Sequence edits to an antibody Fv against a DivIVA domain-containing protein

The target, a DivIVA domain-containing protein from Micromonosporaceae (possibly a single domain of it), had the sequence: MSRDFVVVLRGYNRAEVDQVVALAEEALASGNSVSQAAARTAISEAGFSVALRGYDRGEVDQELARLLEKLG

The starting Fv had the sequence: VH: QVQLVESGGGVVRPGRSLRLSCAASGFTFSDYFMNWVRQAPGKGLEWVAYIESDGDHKYYRDSVKGRFTISRDDSKNTLYLQMNSLRTEDTAVYYCARDEKGESPDIGAFFEMDVWGLGTTVTVSS VL: DIVMTQSPLSLSVTPGEPASISCRSSQSLVDDDGDSILDWYLQKPGHSPQLLIYLASNRYSGVPDRFSGSGSGTEYTLKISRVEAEDVGVYYCMQAYILPLTFGQGTKLEIK

Here is the predicted structure of the unmutated complex.
């Protein structure tokens, strides 16, 4: 489930993205409805800082959209 | 010789618009990210905006977002700042500054504004 | 936004003596790779700014070795081992880690 995002100049903060992705993946693995609702909220409310070196924003946006679709 | 020259400053009333230009020479302009930095009279430096070498990724400080537009024309080696709905607090000397090469996503790459223009003065007053 | 705080705001130095300027950030400037993403700039009177130090401690090309930078985390220092008349101006730290880019308020260096 976890994906390696490309690191680029002025991408999304890696730790912030990793936290949201981990939350979503844990929620999907558990199947728990409360944790899945929390993960959907975390993705929809996510606002990542832009760091000198960070994850490619397009790749992150695409993966979060995929995870959100799986969360239903 | 690497050089940046700003132009387009002037005196305008609040609510009006100005377009700043920054002419680049002596380097491959299309390879570099570019910044606008301003300095109000007697004050410190304040970053305004930057644009990546692709011309599509742009970032602004919150106080100018929605009012200012940074752009570039690589065929003319020119950086622009369109400033709309100007306010008195926008009064400053505006510098363009060359930054990091966008074609090199090297881990060792850094943001370092190594070449600055001479500045152009914008005065917004009633 | 990361707030950058410089001290002192003004400094008067006898030629040939050392000078030290501090810069504190409201949060760590150390990225995931362990680099401290902090620049130092000098703006001489009547001139545009010029880069002195990047990544906290690296001198930019052509900068004299009497300038040195140090620090990590939230605290950074620029030192001039022996101040010369040409060093007069305003020194700014700037964090380049997280957008928006933010400068300290500046330190004016004068000669006694």

The site comprised target Leu9 and Arg53 in strands, Arg14, Ala15 and Arg57 in helices, and Arg10, Asn13 and Ser49 through Leu52 in loops. Binder residues are labelled VH or VL and numbered sequentially along each chain. All structures and changes in binding came from computational assessment of predicted interfaces, and none was measured.

The first variant combined VL Asp32Lys + Tyr97Val. Asp32, in CDR-L1, had lain against target Arg14 in a salt bridge. Tyr97, in CDR-L3, had rested on target Ala51 and made backbone hydrogen bonds to target Arg10 and Leu52. The variant was predicted to bind worse than the start, which remained the working design. No reliable complex was obtained. Charge repulsion and loss of the aromatic ring were both plausible causes, but could not be separated.

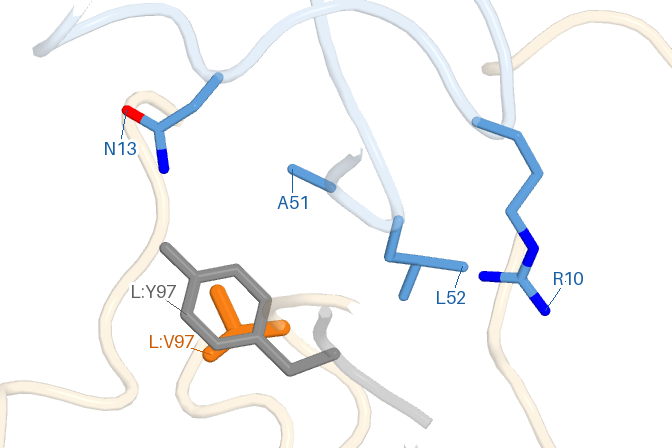
VL Tyr97Val, with the old side chain in gray, the new one in orange, and target Arg10, Asn13, Ala51 and Leu52 in blue. These views use one predicted model apiece and draw its polar contacts as dashes; some don't hold up in repeat predictions, and the text doesn't count them.

VH Phe111Leu altered a CDR-H3 residue that had contacted target Arg10 and Leu52. The edit was predicted to be beneficial and entered the working design. Leucine kept the contact with target Leu52 and exchanged Arg10 for Leu9, suggesting that a smaller, branched side chain fitted these aliphatic target residues better than a flat ring.

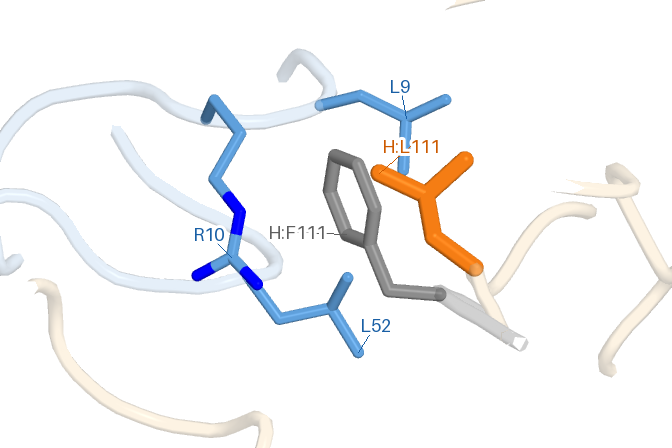
VH Phe111Leu with target Leu9, Arg10 and Leu52.

VL Tyr97Arg replaced the tyrosine that lay on target Ala51 and bonded through its backbone to target Arg10 and Leu52. This variant underperformed the working design by a wide margin in silico and was dropped. It could not be placed on the target with confidence. Arginine can make the same backbone bonds, so the ring may have helped position the loop, and a positive charge probably suited the arginine-rich site poorly.

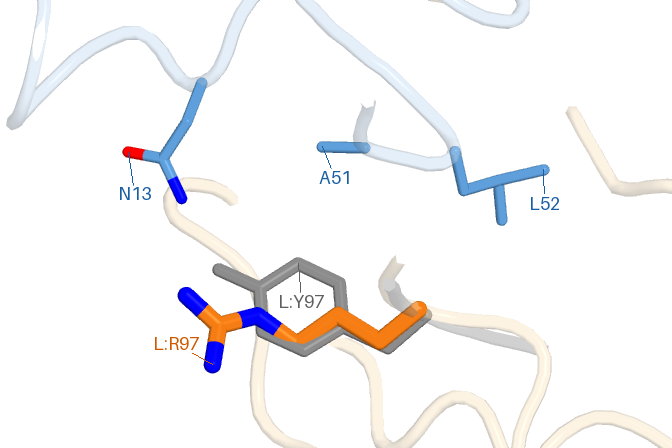
VL Tyr97Arg with target Asn13, Ala51 and Leu52.

VH Gly108Pro changed a CDR-H3 glycine that had no persistent contact with the target. It was predicted to be deleterious, and the working design stayed as it was. The proline only grazed target Arg53, perhaps too little to repay the restriction it placed on the backbone in this version of the loop.

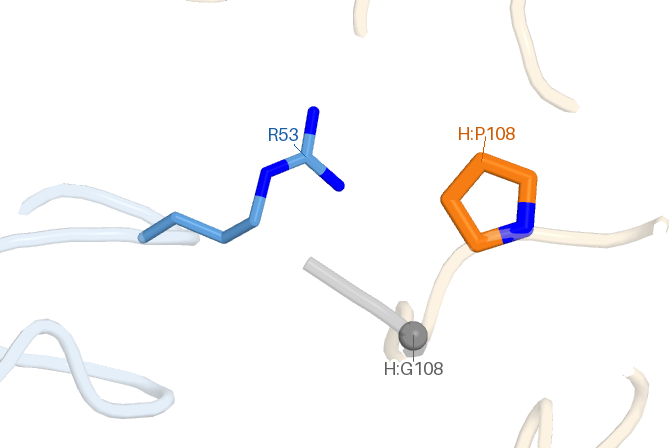
VH Gly108Pro near target Arg53, with the old binder superimposed on the new pose.

VH Gly102Arg + Gly108Pro replaced two CDR-H3 glycines, neither of which had steadily touched the target. The pair was predicted to bind better and became the working design. Pro108 now lay against target Arg53 and made a backbone hydrogen bond to it, while Arg102 formed no lasting target contact. Because the proline alone had been unfavorable, Arg102 probably acted indirectly, perhaps by shifting the loop so that the proline could settle. Its effect without the proline was not tested.

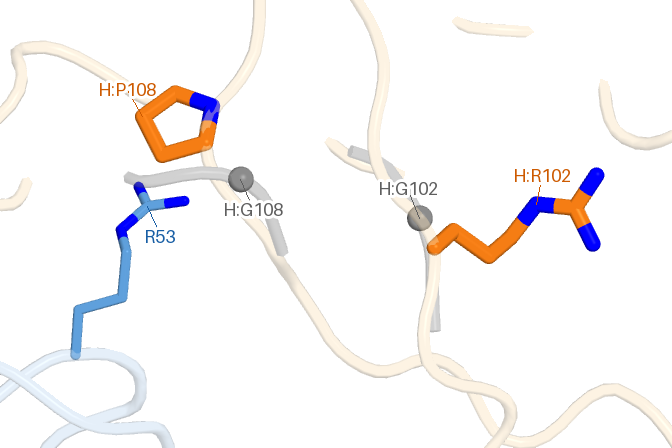
VH Gly102Arg + Gly108Pro with target Arg53.

VL Tyr97Arg was then made in the updated design, where the tyrosine still touched target Ala51 and held its backbone bonds to target Arg10 and Leu52. The variant was predicted to bind far worse and was discarded. Once more no dependable pose emerged, suggesting that the altered CDR-H3 could not compensate for disturbing CDR-L3.

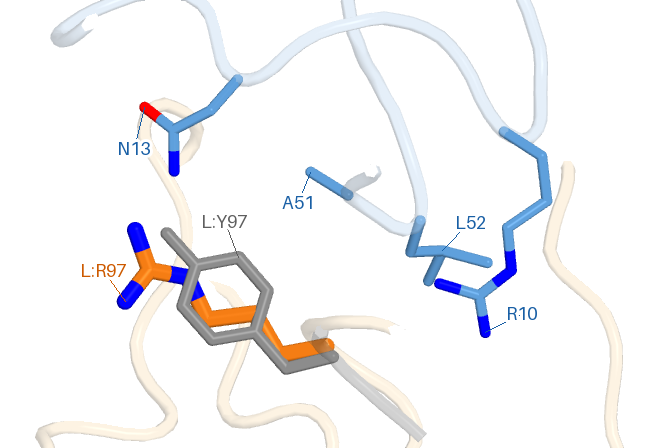
VL Tyr97Arg with target Arg10, Asn13, Ala51 and Leu52.

In VL Asp33Tyr + Leu99Gln, the CDR-L1 aspartate had formed salt bridges with target Arg14 and Arg53. The CDR-L3 leucine had contacted target Arg10 and Val50 and paired its backbone with that of Val50. The combination was predicted to be strongly deleterious and was not kept. Tyr33 hydrogen-bonded to target Arg14 and leaned on Arg53, but offered no countercharge. Gln99 retained the target Val50 contacts and lost Arg10, and VL Ile98 parted from target Ser49. Either the missing charge or the reduced packing could have been responsible.

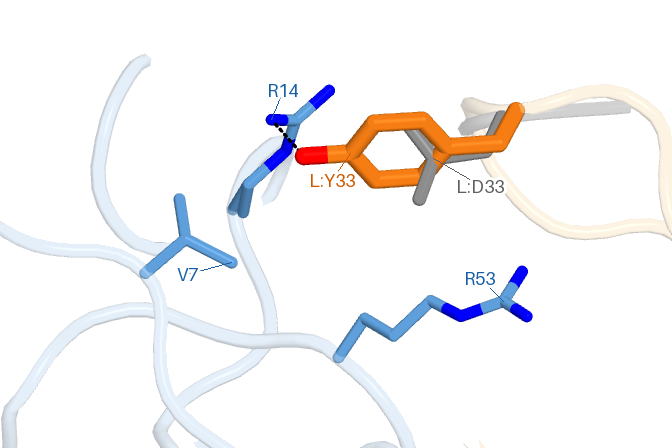
VL Asp33Tyr with target Val7, Arg14 and Arg53.

VL Asp32Gly removed the side chain that had lain against target Arg14 and paired with its charge. The variant greatly underperformed in silico and was set aside. Glycine made no consistent target contact. This single edit pointed to the salt bridge as important, although added flexibility in CDR-L1 may also have contributed.

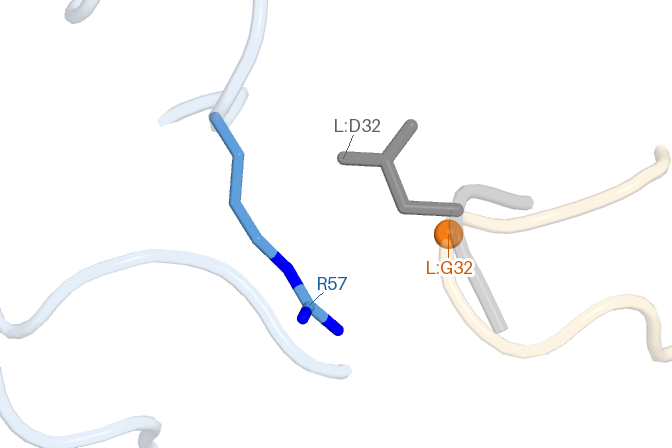
VL Asp32Gly with target Arg57 drawn and the old binder superimposed on the new pose.

VL Asp33Leu + Ala96Tyr changed the aspartate bridging target Arg14 and Arg53, along with a CDR-L3 alanine whose backbone bonded to target Arg10. It was predicted to bind much worse, leaving the working design unchanged. Leu33 touched target Arg53 but could not form salt bridges, Tyr96 preserved the backbone bond, and VH Pro108 no longer rested on target Arg53. Loss of the acid was a likely cause, shared with the Asp33Tyr variant, but each case included a second edit.

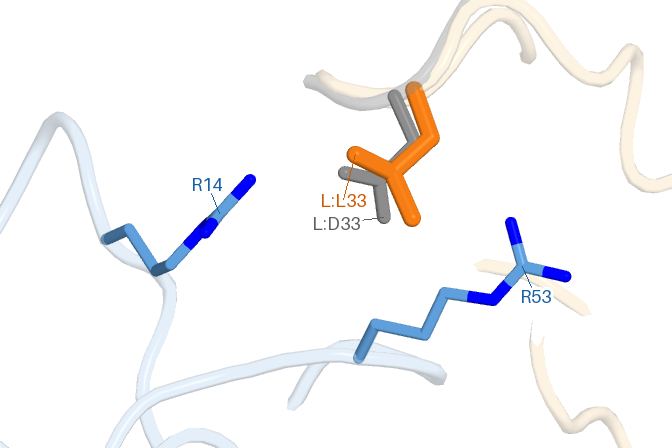
VL Asp33Leu with target Arg14 and Arg53.

VL Ala96Val enlarged the same alanine, whose only target contact was the backbone bond to Arg10. The edit was predicted to be deleterious and was not retained. The bond persisted, so the contacts did not explain the result. Crowding by a larger side chain was one possibility, also consistent with the variant carrying tyrosine here.

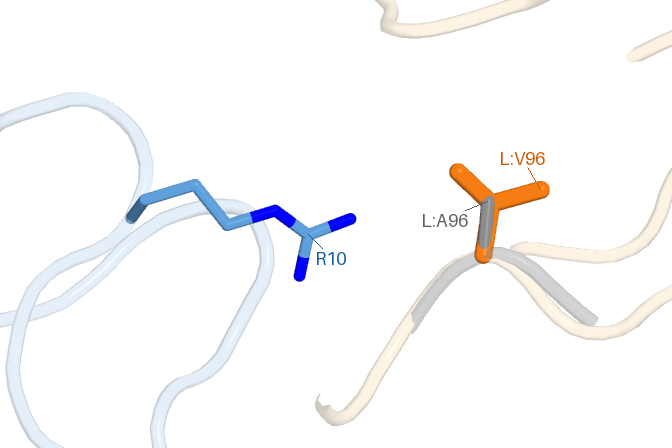
VL Ala96Val with target Arg10.

The next variant was VH Glu52Tyr + VL Leu99Thr. In the working design, Glu52 of CDR-H2 formed a salt bridge with target Arg57, while Leu99 touched target Arg10 and Val50 and shared a backbone bond with the latter. The variant underperformed severely in silico and was rejected. Its binding geometry was uncertain, so new contacts could not be assigned. Removing the acid, shortening the hydrophobic side chain, or both may have unsettled the interface.

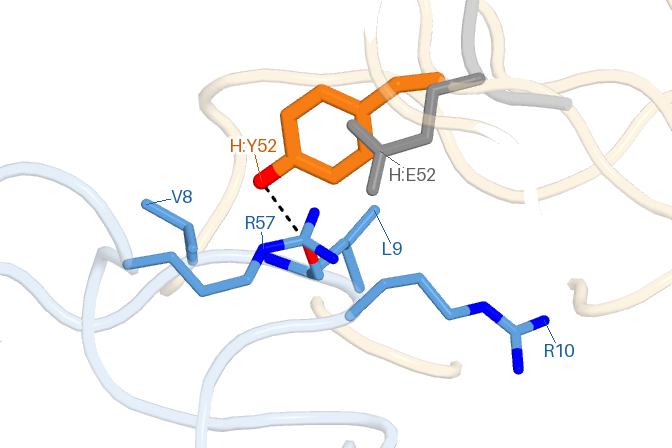
VH Glu52Tyr with target Val8, Leu9, Arg10 and Arg57.

VH Glu52Trp changed only the glutamate paired with target Arg57. It was predicted to bind far worse and was not carried forward. Tryptophan lay against target Leu9 and Arg10, and target Arg10 gained a hydrogen bond from VH Tyr50 and a contact with VH Tyr59. However, the salt bridge disappeared, as did the packing of VH His57 on target Arg57 and of VH Lys101 on target Leu9, and the backbone bond from VH Pro108 to target Arg53. The new contacts apparently could not offset the lost charge pair and the wider rearrangement.

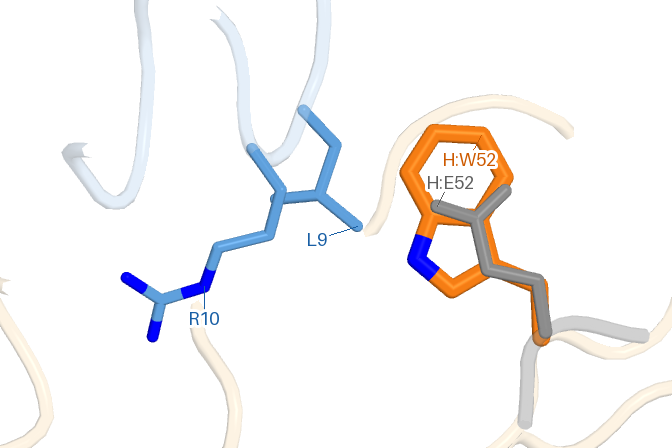
VH Glu52Trp with target Leu9 and Arg10, the old binder being superimposed on the new pose.

VH Tyr32Gln altered a CDR-H1 residue with no stable target contact. The variant outperformed the working design in silico and replaced it. Glutamine did not engage the target either, and the only contact change was that VL Ile98 left target Ser49. The contacts therefore gave no explanation for the gain.

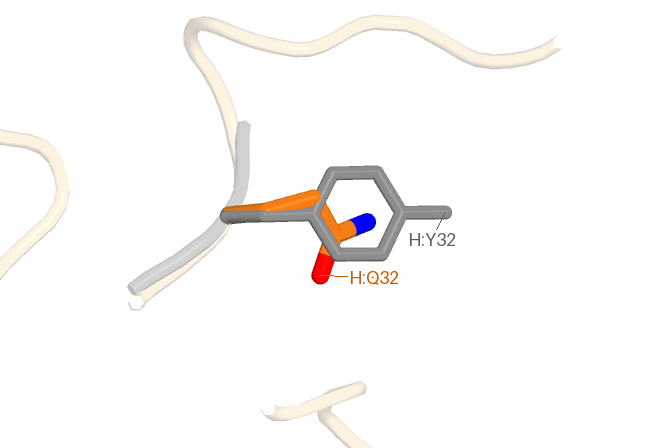
VH Tyr32Gln, with no target residue near enough to be drawn.

VH Glu112Ile replaced a CDR-H3 acid that lacked any sustained contact with the target. The edit was predicted to be neutral and was not adopted. Isoleucine likewise found no steady partner, suggesting that an acid mattered little where it was not paired with a target arginine.

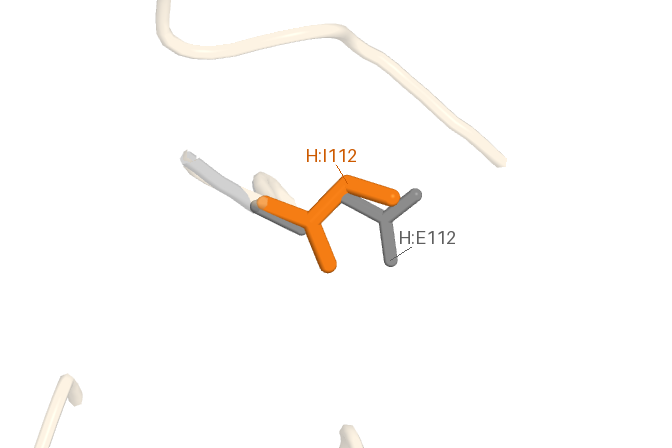
VH Glu112Ile, with no target residue close enough to appear.

VL Asp31Gln changed a CDR-L1 aspartate that had formed a salt bridge with target Arg53. It was predicted to be strongly deleterious and was not kept. Glutamine touched target Arg53 and hydrogen-bonded to its backbone, while neighboring VL Asp32 lost its packing against target Arg14. A neutral hydrogen bond thus seemed a poor substitute for the charge pair.

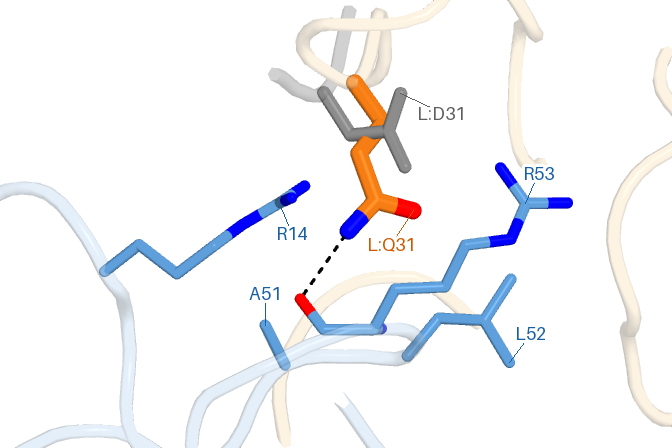
VL Asp31Gln with target Arg14, Ala51, Leu52 and Arg53.

The best design overall carried VH Tyr32Gln + Gly102Arg + Gly108Pro + Phe111Leu with an unchanged VL, and was predicted to bind far better than the start. Its sequence was: VH: QVQLVESGGGVVRPGRSLRLSCAASGFTFSDQFMNWVRQAPGKGLEWVAYIESDGDHKYYRDSVKGRFTISRDDSKNTLYLQMNSLRTEDTAVYYCARDEKRESPDIPAFLEMDVWGLGTTVTVSS VL: DIVMTQSPLSLSVTPGEPASISCRSSQSLVDDDGDSILDWYLQKPGHSPQLLIYLASNRYSGVPDRFSGSGSGTEYTLKISRVEAEDVGVYYCMQAYILPLTFGQGTKLEIK

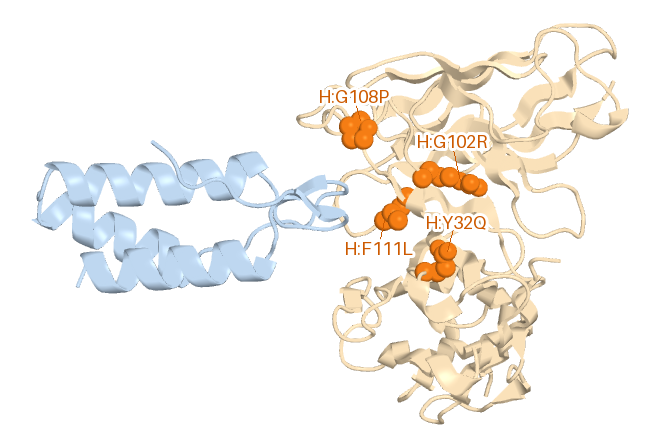
The whole final complex, with the target in pale blue, the binder in pale orange and the side chains that differ from the start as orange spheres.

The predictions favored a binder that met the target's arginines with acids and its nonpolar residues with close packing and backbone hydrogen bonds. In the confidently modelled final interface, VL Asp31, Asp33 and Asp35 paired with target Arg53, VL Asp32 and Asp33 with target Arg14, and VH Glu52 with target Arg57. CDR-L3 ran along target Val50 to Leu52, where the preferred design kept a small alanine at VL 96, tyrosine at VL 97 and leucine at VL 99, although the last was edited only in combinations. The aromatic VH Phe33 and Tyr50 on target Arg10, and VH Tyr59 on target Val50 and Arg57, were never varied.

In CDR-H3, the predictions favored leucine at VH 111 against target Leu9 and Leu52, and proline at VH 108 against target Arg53 when accompanied by VH Arg102. Glutamine at VH 32 was favored without an evident reason. They argued against arginine at VL 97, extra bulk at VL 96, and replacing a salt-bridging acid with an uncharged residue, even one that brought new packing or hydrogen bonds.